User: The target is the L-cystine import ATP-binding protein TcyC.

Target sequence: MTVIENIMEGQVTVLKRSKEEAREKGLKLLQKVGLLEKKDQYPCELSGGQQQRVAIARAMAMEPEVLLFDEPTSALDPELAAEVLKVMKDLSKEGMTMVVVTHKMSFARDAAHKVVFMENGSIVEVGTPDQVFENTGNERLKKFLSIIDD

Starting antibody, heavy-chain and light-chain variable domains: VH: QVHLVQSGAEVKEPGSSVTVSCKASGGSVNILGISWVRQAPGQGLEWMGGILLGSGTATSAQRFQGRVTFTADESTTTVYMDLSSLRSDDTAVYYCAREIVYVSVSSGTPIGLNLGSWGQGTLVTVSS VL: EIVMTQSPATLSLSSGERATLSCRASRSIGSNLAWYQQKPGQAPRLLIYDASTRATGFSARFAGSGSGTEFTLTISSLQSEDSAIYYCQQAESSFPYTFGQGTKVEIK

A model of the two together, with the target as the first chain:
């Protein structure tokens, strides 16, 4: 399936939208993520960062209340990761609720409204980015943060 | 936040039918689907089915097929559950609940049924 | 249909204790599990979805875990407002979607 067809598929099969409506909404979402010109390409022809932005557009087409990300930039070099993170930040500013599992502490510091730090499946610290990264009283978390900053 | 308000309690005779309404409000809220769940006195929860508001497509749990109908009125943002051929074991509180759509970006498809906002419930009593 | 079995039926604990609630599915449901909290006279509230993702409005004291057939809800420091019946619900199969029978949590 082409890029636009991938974005349309769930809208037609799950939301029961007409193909005309699904295509219209899909094109608007491709424009939002900066990939409108790629609508007729196949996903294998795209960079990893472009594929991730298509995945975001596809998920958004379902009109979700919550988006779930599992390490959304871990396989991308820094330049491509920045493009994906910008899309995520823009969605956050528009009011989209996102749950992001990541080891990328800079994103959590800069973009999150609430941070949950976990170790061995247990919650160690919960708070705003400032509370967790800058003002924590938790010695385990302080040790972890000092290791990753090296 | 979506608020769901249901019609009032009903007392019915065996063999009759009941309609429970569920009106959604809460500003300009996009609601994709509503499920219906019932709870007999002192018992657990039972999913009955649901309806997609945009298409009007409804799905019923197999045990209710032929007896339950779900409809929607888009102009009033109201959904209805019609249950026919009532019997004493249909006595329950009937809830409508908004289906939350959440999507894992890696898979790109909605994850199964999750019921976020619930109505206050409607007690339907079928006299014995 | 997928049968959801919860244990224990009732869990009576003192304030501040750790509560552990179990939910078992009759076949694998991956992570397609939700937890609901229901207080007397009220509708259920969605607490956890996708096995471990906490719904908005619940304290970090609530944590869900598990996959496949075995799932756990943990309340790390039990408070009086946590007294309720907790239901798990499988979200894998619409033939039909099913709930566990519930675990009642009481504060002594």
């Amino acid at each position: 399936m082409t890029v636009i067809e991938n974005i349309m598929e769930g809208q037609v099969t799950v939301l029961k939208r007409s193909k005309e409506e699904a295509r219209e909404k899909g094109l608007k979402l491709l424009q939002k993520v900066g990939l409108l010109e790629k609508k007729d390409q196949y996903p294998c022809e795209l960079s990893g960062g472009q594929q991730q932005r298509v995945a975001i557009a596809r998920a958004m087409a379902m009109e979700p209340e919550v988006l779930l990300f599992d390490e959304p930039t871990s396989a991308l070099d820094p330049e491509l990761a920045a493009e994906v993170l910008k899309v995520m930040k823009d969605l956050s500013k528009e009011g989209m609720t996102m749950v992001v599992v990541t080891h990328k502490m800079s994103f959590a510091r800069d973009a999150a409204h609430k941070v949950v730090f976990m170790e061995n499946g247990s919650i160690v610290e919960v708070g705003t980015p400032d509370q967790v990264f800058e003002n924590t009283g938790n010695e385990r978390l302080k040790k972890f943060l000092s290791i990753i900053d090296d | 936040q979506v608020h769901l308000v249901q019609s009032g309690a009903e007392v019915k005779e065996p063999g009759s039918s009941v309609t429970v309404s569920c009106k959604a409000s809460g500003g300009s809220v996009n609601i994709l689907g509503i499920s219906w769940v019932r709870q007999a006195p002192g018992q657990g929860l039972e999913w009955m089915g649901g309806i997609l508001l945009g298409s009007g497509t409804a799905t019923s749990a197999q045990r209710f097929q032929g007896r339950v109908t779900f409809t929607a009125d888009e102009s009033t943002t109201t959904v209805y559950m019609d249950l026919s051929s009532l019997r004493s074991d249909d006595t329950a509180v009937y809830y409508c609940a908004r289906e939350i759509v959440y999507v894992s970006v890696s898979s790109g498809t909605p994850i199964g049924l999750n019921l976020g906002s619930w109505g206050q419930g409607t007690l339907v009593t079928v006299s014995s | 249909e997928i049968v959801m079995t919860q244990s224990p039926a009732t869990l009576s604990l003192s304030s501040g204790e750790r509560a552990t609630l179990s939910c078992r599915a009759s076949r694998s449901i991956g992570s397609n599990l939700a937890w609901y909290q229901q207080k007397p006279g009220q509708a259920p509230r969605l607490l956890i979805y996708d096995a471990s993702t906490r719904a908005t409005g619940f304290s970090a004291r609530f944590a869900g875990s598990g996959s496949g057939t075995e799932f756990t809800l943990t309340i790390s420091s039990l408070q009086s407002e946590d007294s309720a019946i907790y239901y798990c619900q499988q979200a894998e199969s619409s033939f039909p979607y099913t709930f566990g029978q519930g675990t009642k949590v009481e504060i002594k």

Residues are numbered sequentially along each chain. No laboratory measurements support the structures or the binding outcomes discussed here; both are computed. The first design takes the starting antibody as the reference and carries two mutations: R to E at position 98 of the heavy chain and R to K at position 54 of the light chain. How does it fare?

Expert: Predicted affinity decreases, so the starting antibody remains the reference. Heavy-chain R98 sits in CDR-H3 and forms a salt bridge with the target's E65. With E98 in its place, the model no longer settles on a reliable position for the side chain. A likely reason is charge: a negative side chain would repel E65 where a positive one attracted it. Light-chain R54, in CDR-L2, makes only slight contact with the target's I123, and K54 has no dependable placement either. Because the two mutations come together, their shares of the loss can't be separated.

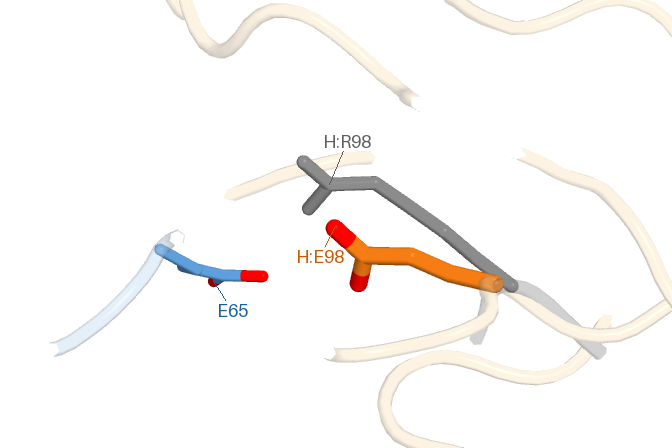
Heavy-chain R to E at position 98 near the target's E65, with the old side chain in gray, the new one in orange and the target residue in blue. These views use one predicted model apiece and draw its polar contacts as dashes; only those that persist from model to model count as bonds in the text.

User: Next, from the same reference, a single heavy-chain mutation: L to I at position 52. The two side chains are equally greasy and have the same number of atoms. Does the swap matter?

Expert: It is expected to hurt. L52 lies in CDR-H2 and rests against the target's K16, presumably through the carbon-rich part of that lysine. I52 can't be placed with confidence, so the contact is no longer secure in the model. Since greasiness and size hardly change, the difference may come down to side-chain shape, but the contacts alone don't settle it. The reference keeps L52.

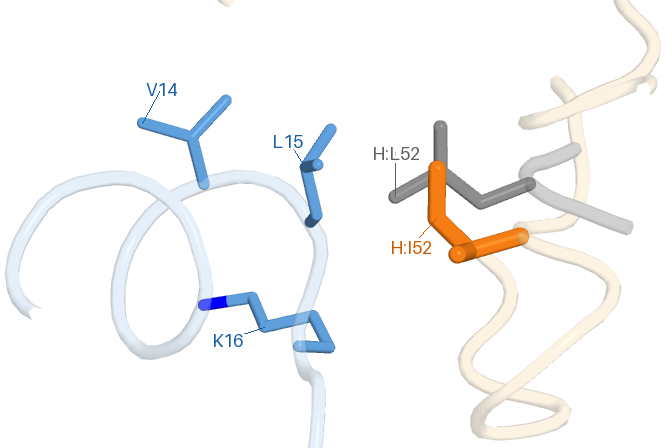
Heavy-chain L to I at position 52, shown with the target's V14, L15 and K16.

User: Now the middle of CDR-H3: V to W at position 105 of the heavy chain, again on the starting antibody.

Expert: This design underperforms the reference in silico. V105 nestles against the target's A55, I56 and F69, and its backbone hydrogen-bonds with the backbone of L68. The model finds no trustworthy position for W105, so none of those contacts can be counted on. The surroundings are certainly greasy enough for tryptophan; the probable problem is bulk, since W is far larger than V. V105 stays.

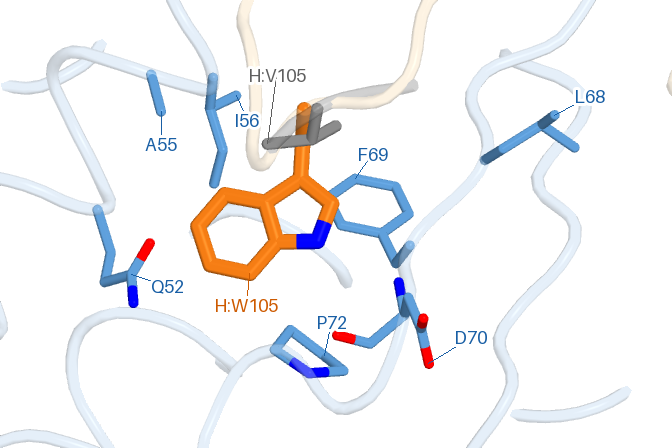
Heavy-chain V to W at position 105, with the target's Q52, A55, I56, L68, F69, D70 and P72.

User: What if the same V to W mutation at position 105 is paired with I to R at position 100, also in the heavy chain? An arginine there would be close to an acidic residue.

Expert: Computed binding goes down relative to the reference, which is still the starting antibody. I100, in CDR-H3, makes its contact with the target's E65, so a positive charge looks reasonable on paper. Yet neither R100 nor W105 is placed reliably, and the modelled contacts of both original residues become uncertain. W105 also fell short by itself, so this pair can't show what R100 would do alone.

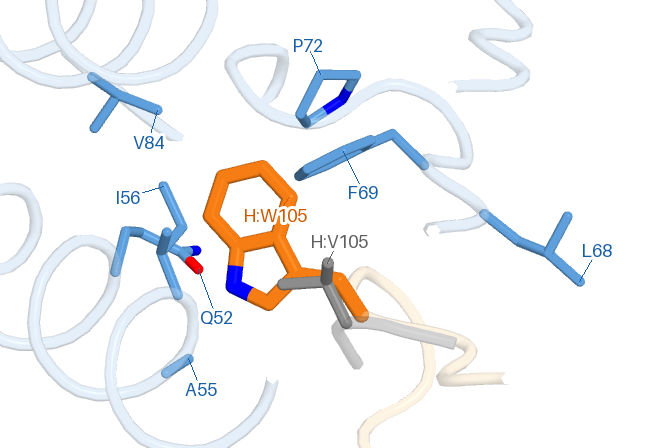
Heavy-chain V to W at position 105 in the design that also carries I to R at position 100, with the target's Q52, A55, I56, L68, F69, P72 and V84.

User: Position 105 once more, this time V to Y as the only mutation. Tyrosine is smaller than tryptophan and has a polar end.

Expert: The mutation is expected to reduce affinity, and the reference is unchanged. V105's packing against the target's A55, I56 and F69, along with its backbone pairing to L68, gives way to a tyrosine whose position is uncertain. Y is still much larger than V, so limited room remains the simplest inference, and it covers the tryptophan result too.

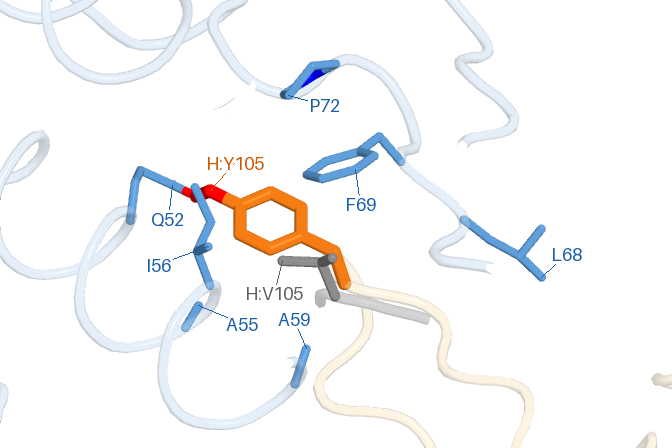
Heavy-chain V to Y at position 105, with the target's Q52, A55, I56, A59, L68, F69 and P72.

User: Then consider I to H at position 100 of the heavy chain, with V105 left alone.

Expert: Predicted affinity falls here as well. In the reference, I100 lies against the target's E65; H100 has no dependable position, so that contact is in doubt. Histidine is more polar than isoleucine, which may suit this spot less well even though the neighbor is acidic. Being near a glutamate evidently doesn't mean that any polar or basic side chain will help. I100 is retained.

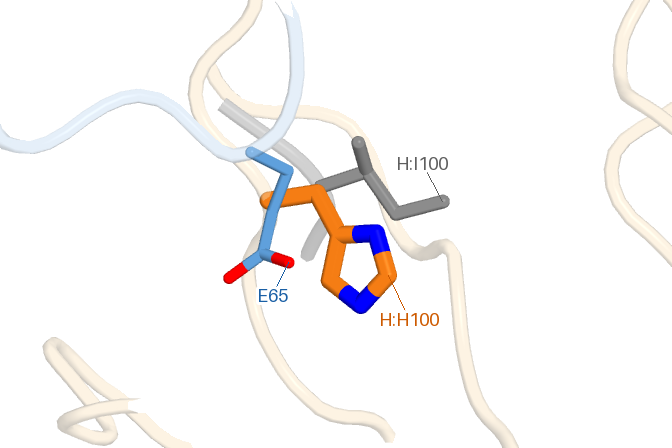
Heavy-chain I to H at position 100, beside the target's E65.

User: The next design moves to the edges of the interface: S to V at position 55 of the heavy chain, together with R to S at position 54 of the light chain.

Expert: It is predicted to bind less well than the reference, so neither mutation is kept. Heavy-chain S55, in CDR-H2, only grazes the target's L15 and K16, while light-chain R54 has a similarly light touch on I123. Neither replacement is confidently placed. With so little contact to begin with, the interface doesn't explain the drop, and the pairing leaves it unclear which mutation matters more.

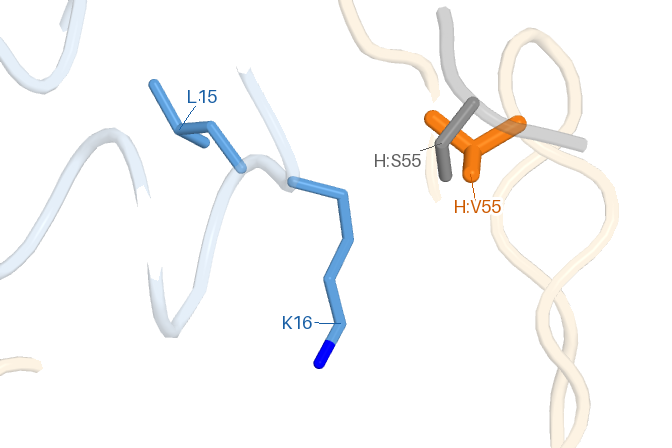
Heavy-chain S to V at position 55, with the target's L15 and K16.

User: Staying in the light chain, the reference now receives one mutation: T to Y at position 53.

Expert: Predicted affinity increases, and this design becomes the new reference. T53, in CDR-L2, has no lasting contact with the target. Y53 lies against the target's L68 and V99, both greasy residues, so the larger aromatic side chain probably adds contact that threonine was too small to make. In the same model, heavy-chain T57 also comes to rest on K16.

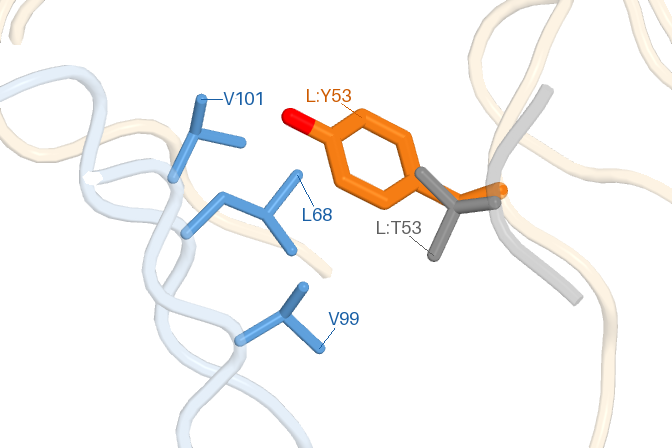
Light-chain T to Y at position 53, with the target's L68, V99 and V101.

User: With Y53 in place, the heavy chain is changed from I to V at position 111, near the end of CDR-H3.

Expert: The design does worse than the reference in the predictions, and I111 stays. Neither I111 nor V111 holds a steady contact with the target, so the interface offers no explanation. The mutation removes a little greasy bulk, but how that would lower binding isn't visible here.

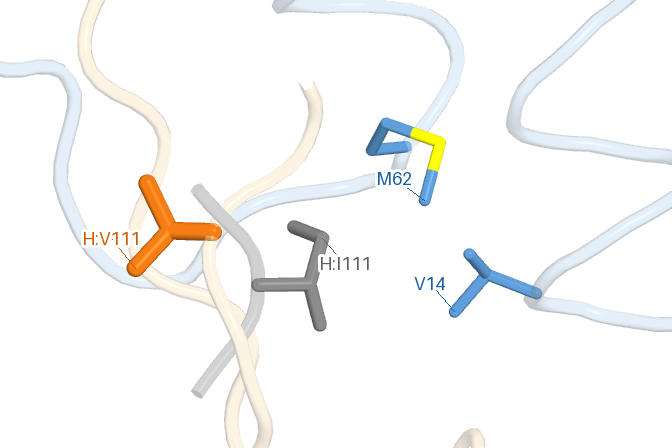
Heavy-chain I to V at position 111, with the target's V14 and M62.

User: Two conservative heavy-chain mutations come next, both in CDR-H3: Y to F at position 102 and V to I at position 105.

Expert: Computed binding drops sharply, so both are left out. What is striking is how much contact survives. F102 still rests on the target's V66, as Y102 does. I105 keeps A55, I56 and F69 as well as the backbone pairing with L68, losing only the contact with L67. I is just one carbon larger than V, but the extra bulk may already be unwelcome. The loss of tyrosine's hydroxyl could also matter, and the pair doesn't reveal which change costs more.

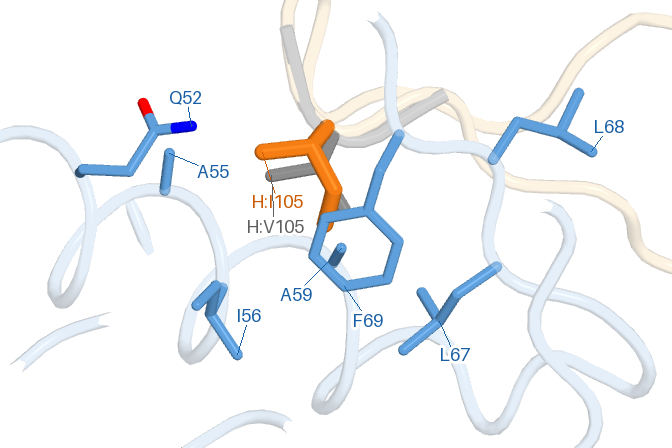
Heavy-chain V to I at position 105, with the target's Q52, A55, I56, A59, L67, L68 and F69.

User: A triple mutation in the heavy chain follows, still on the Y53 reference: L to M at position 52, R to W at position 98 and Y to D at position 102.

Expert: This one is predicted to be far worse, and the reference stands. In it, L52 packs against the target's L15, R98 pairs with E65 through opposite charges, and Y102 covers V66. None of the three replacements has a reliable placement. Tryptophan can't supply the positive charge that R98 offers E65, which is one plausible part of the loss, but the three effects can't be told apart.

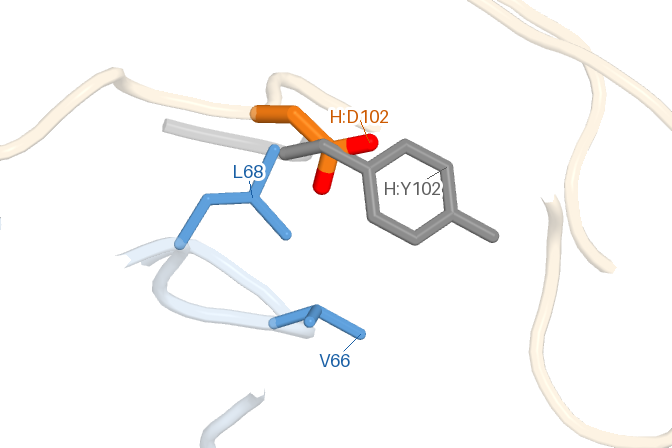
Heavy-chain Y to D at position 102, with the target's V66 and L68.

User: Next, two heavy-chain mutations in CDR-H3: I to V at position 100 and S to R at position 104.

Expert: This design outperforms the reference in silico and replaces it, so V100 and R104 join Y53. The contacts say little about why. V100 lies against the target's E65 just as I100 did, and R104 has the same faint contact with L68 as S104. At position 100, a small greasy side chain is at least compatible with improvement, but the gain belongs to the pair.

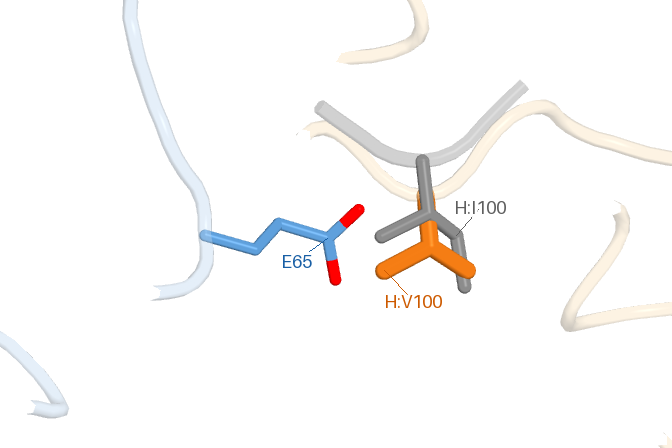
Heavy-chain I to V at position 100, beside the target's E65.

User: On that updated reference, the heavy chain takes L to K at position 32, facing the target's E63.

Expert: Predicted affinity is essentially unchanged, so the reference keeps L32. In CDR-H1, L32 packs against E63. K32 maintains that packing and adds a salt bridge, as expected between opposite charges. Even so, the new interaction brings no visible benefit; perhaps it is offset by a cost the contacts don't show.

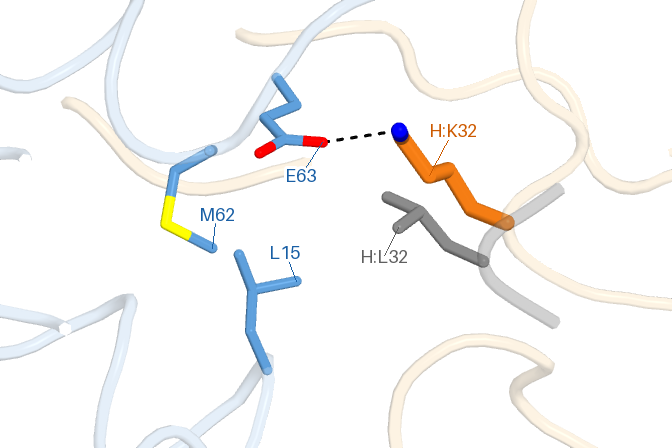
Heavy-chain L to K at position 32, with the target's L15, M62 and E63.

User: The following design combines three heavy-chain mutations: G to T at position 54, V to R at position 101 and I to P at position 111.

Expert: The combination is expected to enhance affinity, and it becomes the reference. T54, in CDR-H2, makes no steady contact, as was true of G54. R101 keeps a backbone hydrogen bond with the target's E65 but gives up V101's packing on P64 and its backbone bond with V66. P111 gains a contact with M62, while neighboring P110 shifts from M62 to V14. Elsewhere, heavy-chain Y102 now also touches E65, and light-chain D50 reaches L68. The added greasy contact around M62 and V14 may help, though no single mutation can claim the gain.

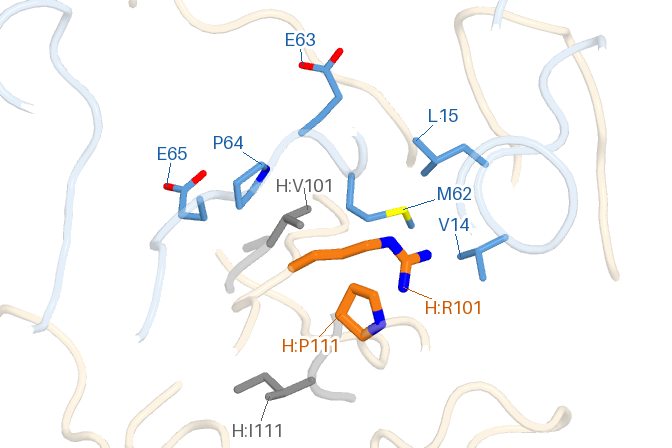
Heavy-chain V to R at position 101 and I to P at position 111, with the target's V14, L15, M62, E63, P64 and E65.

User: Which design is the overall best, and what does it carry?

Expert: It is this latest reference, with computed binding far above that of the starting antibody. It carries Y53 in the light chain and T54, V100, R101, R104 and P111 in the heavy chain.

Final heavy-chain and light-chain sequences: VH: QVHLVQSGAEVKEPGSSVTVSCKASGGSVNILGISWVRQAPGQGLEWMGGILLTSGTATSAQRFQGRVTFTADESTTTVYMDLSSLRSDDTAVYYCAREVRYVRVSSGTPPGLNLGSWGQGTLVTVSS VL: EIVMTQSPATLSLSSGERATLSCRASRSIGSNLAWYQQKPGQAPRLLIYDASYRATGFSARFAGSGSGTEFTLTISSLQSEDSAIYYCQQAESSFPYTFGQGTKVEIK

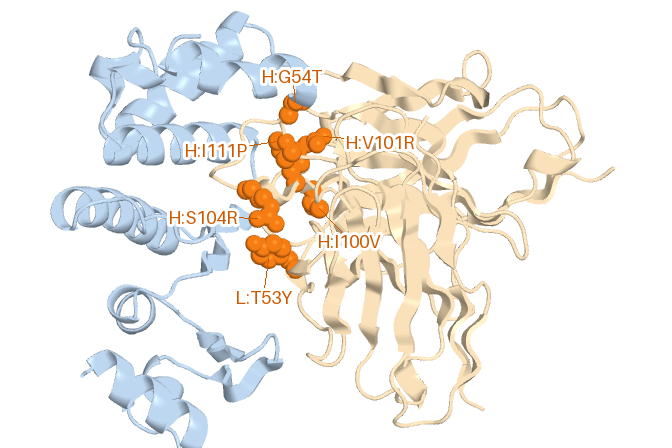
The whole final complex, with the target in pale blue, the antibody in pale orange and the side chains that differ from the start as orange spheres.

User: So what does this target want from a binder?

Expert: The predictions favor a CDR-H3 that lies along the target's strand residues V66 to F69, with V103 and V105 pairing backbone to backbone. Position 105 needs a small greasy side chain against A55, I56, L67 and F69. W and Y each lower predicted affinity there on their own, and I appears in a much weaker pair, so extra bulk is best avoided.

Around the target's E65, keep a positive charge at position 98; E and W both appear in weaker designs, though never alone. Position 100 is different: V is part of an improved pair, H alone hurts, and R was tried only alongside the troublesome W105. Y102 is worth keeping over V66, since F and D both occur in far weaker combinations, with the same caveat about company.

In CDR-H2, L52 suits the patch formed by L15 and K16; I alone is worse, and M was tested only within a weak triple. At position 32, L and K are predicted to be equivalent, so an added salt bridge isn't automatically a gain.

On the light chain, an aromatic residue at position 53 is the clearest single improvement, covering L68 and V99. Near M62 and V14, prolines at heavy-chain positions 110 and 111 look favorable, but P111 was tested only with T54 and R101, so its own contribution remains open.